Student: The target is a hemerythrin-like domain-containing protein from Acidihalobacter: MNHFDQAFLGEHREMEARLEGLEELAGGGHWDKAAEIVARQKAHLVHHIDVEERIVYPAFETVADDEGRRTLAFLRKRHQELPVFFDELADAVAAHDHQDVQDTLQTLLRIVADHHATEERDVFPLFEPESRLQAVGERAASELEGAV

The starting binder is an antibody Fv: VH: EVKLHQSGAELVNPGASVKISCKAPGYTFTGNTIEWVKQRPGHGLEWIGEIYLGNGRTNYNEKFKDKATFTADTSSNTAYMQLSSLTSDDSAVYYCAKDSGVYWGQGTTVTVSS VL: DIELTQSPSSMYASLGERVTITCKASQDVLGRLNWFQQKPGKSPKTLIYHADDLNDGVPSRFSGSGSGQDYSLIISSLEFEDMGIYYCLQGFGLRWTFGGGTKLELK

A model of the two together, with the target as the first chain:
Amino acid sequence: MNHFDQAFLGEHREMEARLEGLEELAGGGHWDKAAEIVARQKAHLVHHIDVEERIVYPAFETVADDEGRRTLAFLRKRHQELPVFFDELADAVAAHDHQDVQDTLQTLLRIVADHHATEERDVFPLFEPESRLQAVGERAASELEGAV
Amino acid sequence: EVKLHQSGAELVNPGASVKISCKAPGYTFTGNTIEWVKQRPGHGLEWIGEIYLGNGRTNYNEKFKDKATFTADTSSNTAYMQLSSLTSDDSAVYYCAKDSGVYWGQGTTVTVSS
Amino acid sequence: DIELTQSPSSMYASLGERVTITCKASQDVLGRLNWFQQKPGKSPKTLIYHADDLNDGVPSRFSGSGSGQDYSLIISSLEFEDMGIYYCLQGFGLRWTFGGGTKLELK
């Protein structure tokens, strides 16, 4: 597994796992801890989106066909939506509303999983250890691992 | 403009098999798929399944898994669907589609004589 | 399977009228919803993909909207050439399902 995969797949799995753990925290009344996790995951998300929008997506776009460009447009739309869903989750946690947390979290988990799966299937393979985009992928991985 | 060219209409006897082709422009990504769809008057559209052109992986609707077989020839950019043990219920127009349904073939009419 | 329920199943509309066709999914389809038109004896022509993206060569009077389970196709000002049947479609990469169609006739 190359550096690009380690960095980007690692963050995808970490975010999925942290979000999945929130249901139990809220169910147990651990609202301060849940709020900290939501805020931390949103900060990681914003950084992740920034690296993808500045480095990964433009590089992919240079080699994409029309199908790839349509996929990329959809992924960019999802990037506009994701921070809003995190804010809705944060609001539900702040309100100590168990049902709203469960409803919002189920929606967010599905959106995140679909977004991650689409990137992993259609975008990330172009950054594998091959001659095309490997160097750009290394730069993206280094930036992702940088300050958050 | 992407164009999907399907083979011509088929008139066949019950119990026979037919093979429909769908030729597409060159493929560049492993995620490229060809979808197959059945349309009969009064029955709407039914998804038969898909084939991934990069690796030949198939995914069939359970209803059609014993009826349809997908293959592909990447050197000619052509996908195939074989329909076996034909009955009158198989009389339909069959479409191929690409790019998640953004592009459609012109359709192939299969008529199973009674 | 995810069921798609279109409304109405058929309708009559006048030239210049605003037409709205709806598609309700039995589950959240995450904006992975296409609309296509089919005229008698012709192949499908995709109008909208990914809920609200206009396909190349499709007139701007067509638009799509919606999220989650509820989606709409809108024709802002009906033209004679818009007669036909409209379908919604979902399920990219797992199992496709189709709406039952909406027949649009000029009146």

Where do they meet?

Tutor: On a mostly helical, highly charged face of the target, including Glu67, Arg70, Phe74 and Asp114. Binder residues are marked heavy or light, numbered sequentially along each chain; all others are the target's. Structures and outcomes here are computed, not measured, so real binding may differ. Each round is compared with the template, the best design so far.

Student: Light Arg32, in CDR-L1, lies against Phe74, salt-bridges Asp114 and hydrogen-bonds Thr118, though it sits near positive Arg121. Does p.Arg32His hurt or help?

Tutor: It hurts predicted binding. No reliable pose emerges; shorter, mostly uncharged histidine probably cannot maintain those links.

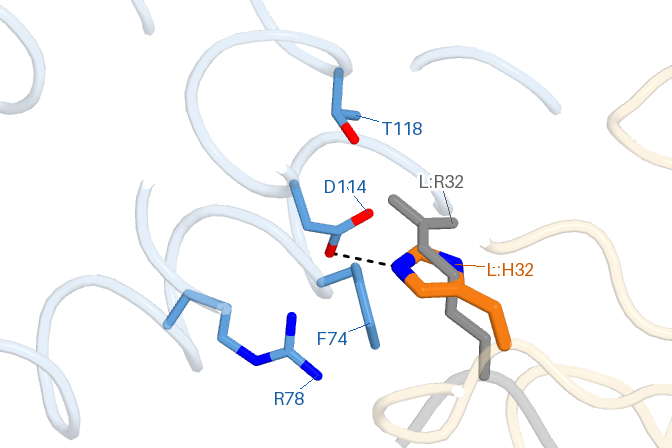
Light p.Arg32His near Phe74, Asp114 and Thr118, with the old side chain gray, the new one orange and target residues blue. The close-ups each come from a single predicted structure, whose polar contacts are dashed; the text follows the consensus of the predictions, so the two can differ.

Student: Light Tyr49, in the framework, rests against Arg70. Does p.Tyr49Arg make a better binder?

Tutor: No, a poorer one is predicted, with an uncertain pose. Trading an aromatic ring for a positive charge beside Arg70 plausibly causes repulsion.

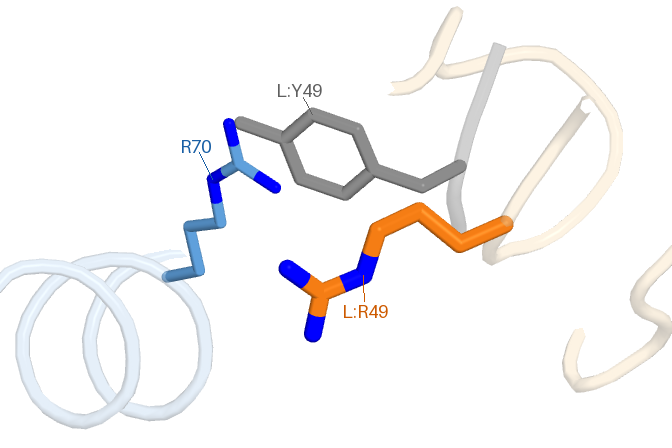
Light p.Tyr49Arg beside Arg70.

Student: Heavy Thr28, in CDR-H1, hydrogen-bonds Asp65. Is p.Thr28Val favourable?

Tutor: Unfavourable, by prediction, and the binder's placement becomes unclear. Valine has a similar shape but no hydroxyl, which may matter beside a carboxylate.

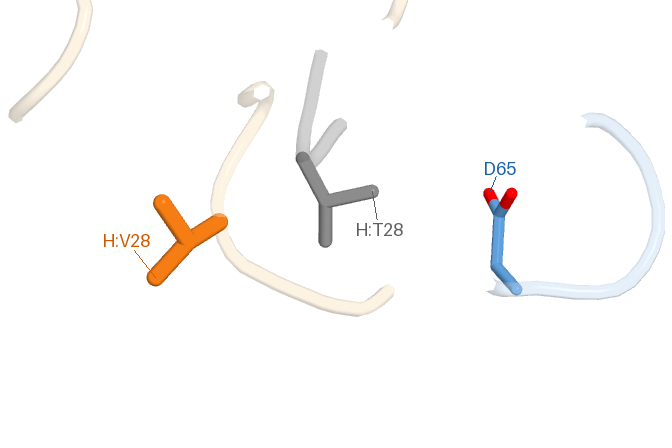
Heavy p.Thr28Val beside Asp65.

Student: Light Asp52, in CDR-L2, salt-bridges Lys77. Is p.Asp52Ile beneficial, detrimental or neutral?

Tutor: Detrimental, as modelled. No pose is trustworthy, but isoleucine cannot pair with lysine's charge, a likely cost.

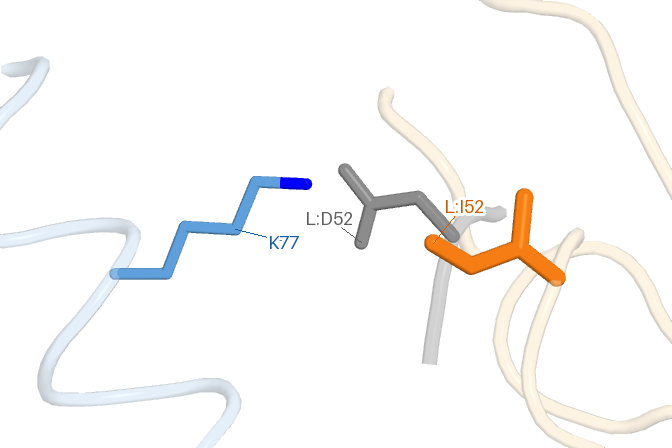
Light p.Asp52Ile beside Lys77.

Student: Neighbouring light Asp53 has no lasting target contact. Would p.Asp53Asn raise or lower binding?

Tutor: The prediction is that it raises it, so this becomes the template. Asparagine makes no lasting contact either, though heavy Phe29 now reaches Val63. The local contacts don't explain the gain.

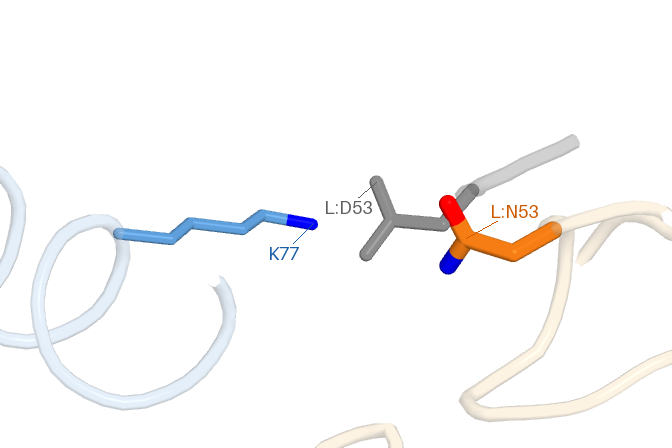
Light p.Asp53Asn, shown with Lys77.

Student: Heavy Asn32, in CDR-H1, grazes Asp65 and Glu67. Should I prioritize p.Asn32Asp?

Tutor: No, predicted binding falls sharply, without a dependable pose. The added negative charge probably repels both acids.

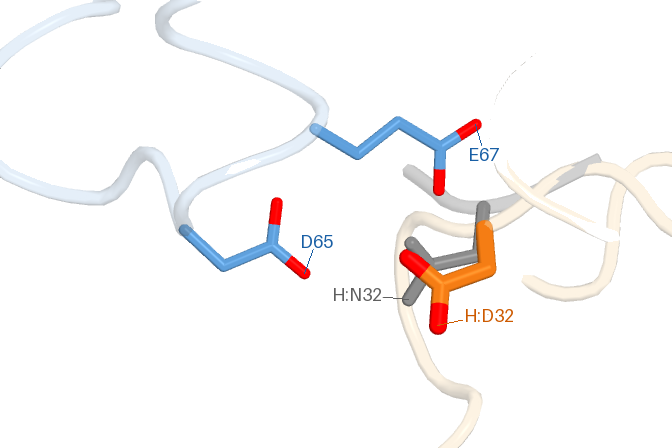
Heavy p.Asn32Asp near Asp65 and Glu67.

Student: Light Arg32 still engages Phe74, Asp114 and Thr118. Does p.Arg32Thr help or hurt?

Tutor: It hurts predicted binding badly, leaving the pose unresolved. Like histidine, threonine lacks arginine's reach and firm positive charge, suggesting that these matter here.

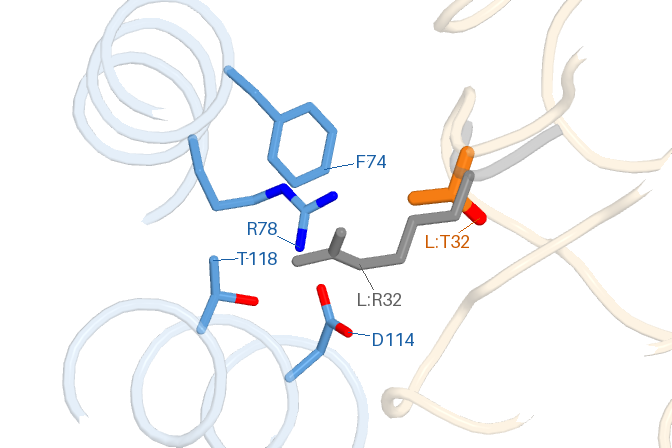
Light p.Arg32Thr near Phe74, Asp114 and Thr118.

Student: Light Gly31, in CDR-L1, only brushes Phe74. Is the p.Gly31Arg version better than the template?

Tutor: No, it is predicted to be much poorer. The binder sits differently, and the arginine finds no stable partner. Perhaps the original arrangement needs glycine's small size or flexibility.

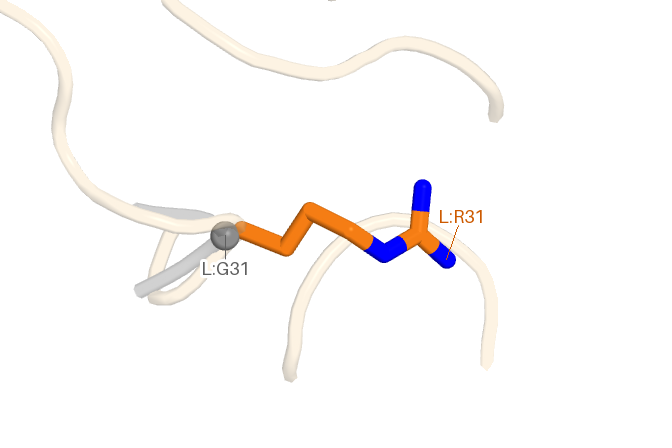
Light p.Gly31Arg, with the old binder overlaid on the new pose and no target residue near enough to draw.

Student: Light Gly93, in CDR-L3, just touches Asp114. Is p.Gly93Asp favourable or unfavourable?

Tutor: It is computed to be unfavourable. A backbone hydrogen bond to Asp114 appears, but heavy Phe29 loses Val63 and Leu126, and light Asp56 loses its salt bridge to Arg70. Repulsion from Asp114 may unsettle the interface.

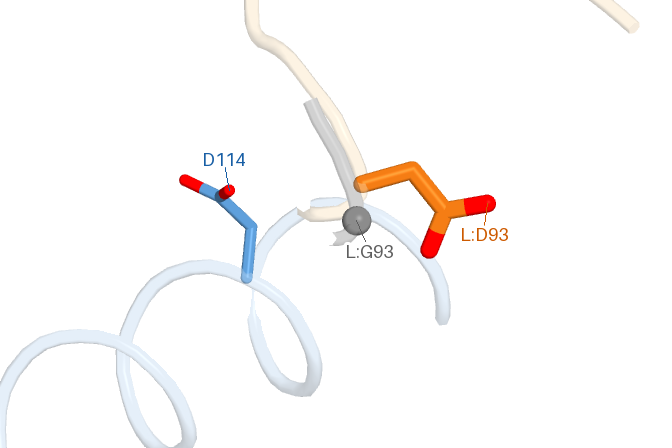
Light p.Gly93Asp beside Asp114.

Student: And which label fits p.Gly93Leu, replacing that same light glycine at the edge of Asp114?

Tutor: Beneficial, by prediction, and it is carried forward. Leucine settles against Ala113 and Asp114, with a backbone hydrogen bond to the latter. Heavy Glu35 gains a salt bridge to Arg121, while Arg70 loses interactions with heavy Val102, heavy Tyr103 and light Asp56. Aspartate also forms that backbone bond, so nonpolar packing probably makes the difference.

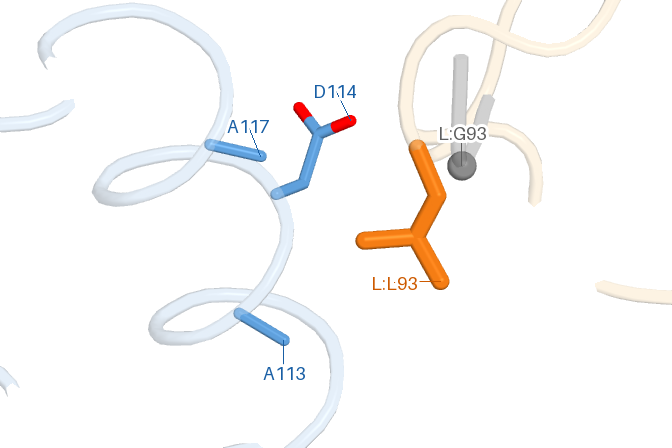
Light p.Gly93Leu near Ala113, Asp114 and Ala117.

Student: With light Leu93 now against Ala113 and Asp114, would p.Leu93Met raise or lower binding?

Tutor: Neither; predicted binding is about unchanged, so leucine stays. Methionine keeps the packing and backbone bond and adds Ala117, while heavy Asn32 hydrogen-bonds Asp65. Either hydrophobic side chain seems sufficient.

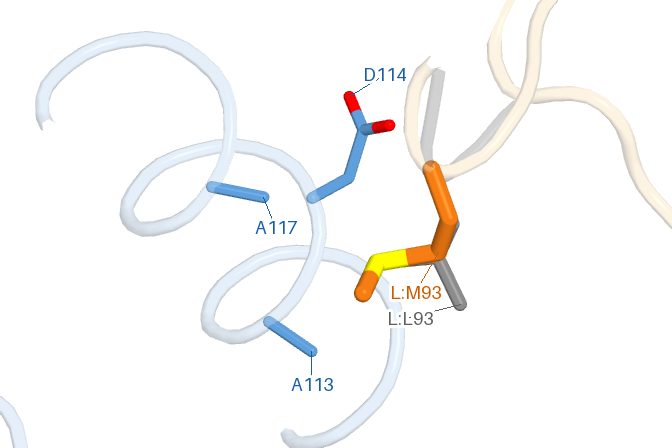
Light p.Leu93Met near Ala113, Asp114 and Ala117.

Student: Heavy Tyr52, in CDR-H2, leans on Pro125. Does p.Tyr52Arg deserve priority?

Tutor: Yes, predicted binding rises, and it joins the template. Arginine also leans on Pro125. Its charge might suit nearby Asp122, but no salt bridge appears, so the reason is uncertain.

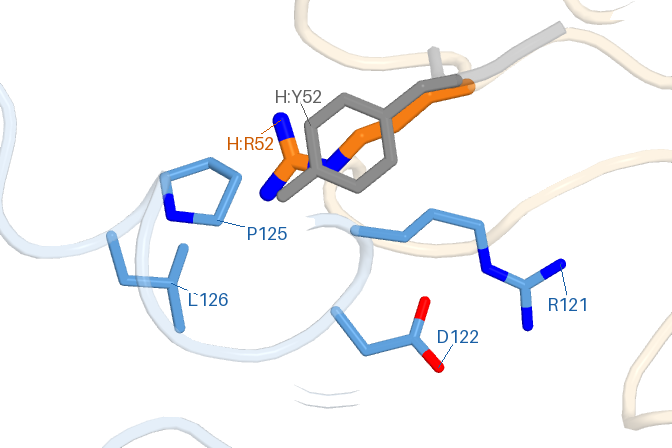
Heavy p.Tyr52Arg near Arg121, Asp122, Pro125 and Leu126.

Student: Light Leu94, in CDR-L3, nestles against Ala117 and Arg121. Does p.Leu94Gly hurt or help?

Tutor: It hurts greatly in the prediction. Glycine holds neither contact, and light Leu93 loses its backbone bond to Asp114, although light Leu30 picks up Arg110. Leucine's bulk probably both covers the helix and steadies the loop.

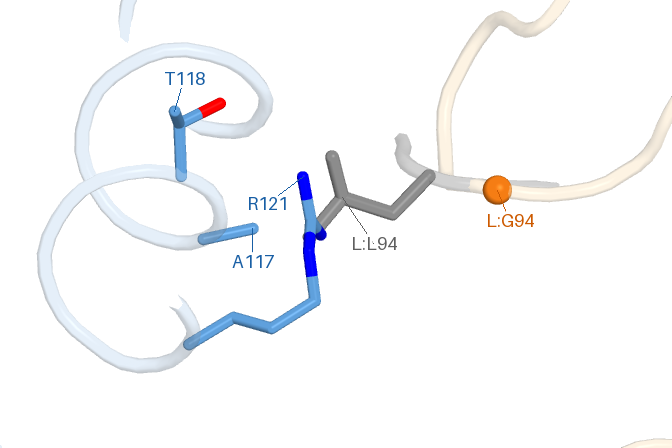
Light p.Leu94Gly near Ala117, Thr118 and Arg121.

Student: In this template, heavy Thr28 no longer has a persistent target contact. Does p.Thr28Ser give a better binder?

Tutor: No, they are predicted to be on par, so threonine stays. Serine skims Asp65, heavy Phe29 loses that residue, and heavy Val102 regains Arg70. Unlike valine, serine keeps the hydroxyl, which may explain the tolerance, though their templates differ.

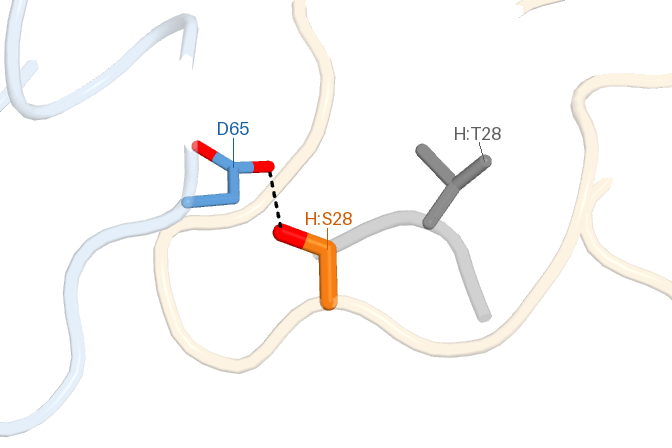
Heavy p.Thr28Ser near Asp65, with the old binder overlaid on the new pose.

Student: Which design is best overall?

Tutor: The one carrying light p.Asp53Asn, light p.Gly93Leu and heavy p.Tyr52Arg. It is predicted to bind far better than the start, with a confidently modelled interface.

Its sequence is: VH: EVKLHQSGAELVNPGASVKISCKAPGYTFTGNTIEWVKQRPGHGLEWIGEIRLGNGRTNYNEKFKDKATFTADTSSNTAYMQLSSLTSDDSAVYYCAKDSGVYWGQGTTVTVSS VL: DIELTQSPSSMYASLGERVTITCKASQDVLGRLNWFQQKPGKSPKTLIYHADNLNDGVPSRFSGSGSGQDYSLIISSLEFEDMGIYYCLQGFLLRWTFGGGTKLELK

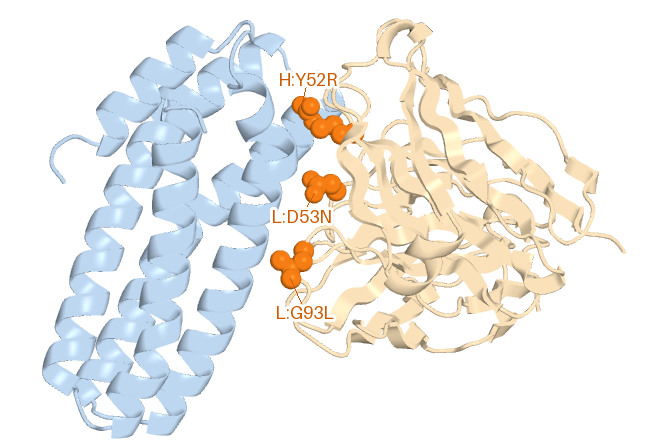
The final complex, with the target pale blue, the binder pale orange and the changed side chains as orange spheres.

Student: So what does this target want?

Tutor: The predictions favour a long, positive side chain at light 32, spanning Phe74, Asp114 and Thr118, and sizeable hydrophobic ones at light 93 and 94, covering Ala113 to Arg121. They favour keeping light Gly31, light Tyr49 against Arg70, light Asp52 and a small polar residue at heavy 28. Light Asn53 and heavy Arg52 are preferred for less clear reasons.

The modelled interface also rests on heavy Phe29 against Val63 and Leu126, and on salt bridges from heavy Lys98 to Glu67, heavy Asp99 to Arg70, and heavy Glu35 and Glu50 to Arg121, though no round replaces these.

The predictions argue against acids at heavy 32 or light 93, which face target acids, against arginine at light 31 or 49, and against shrinking light Arg32 or light Leu94.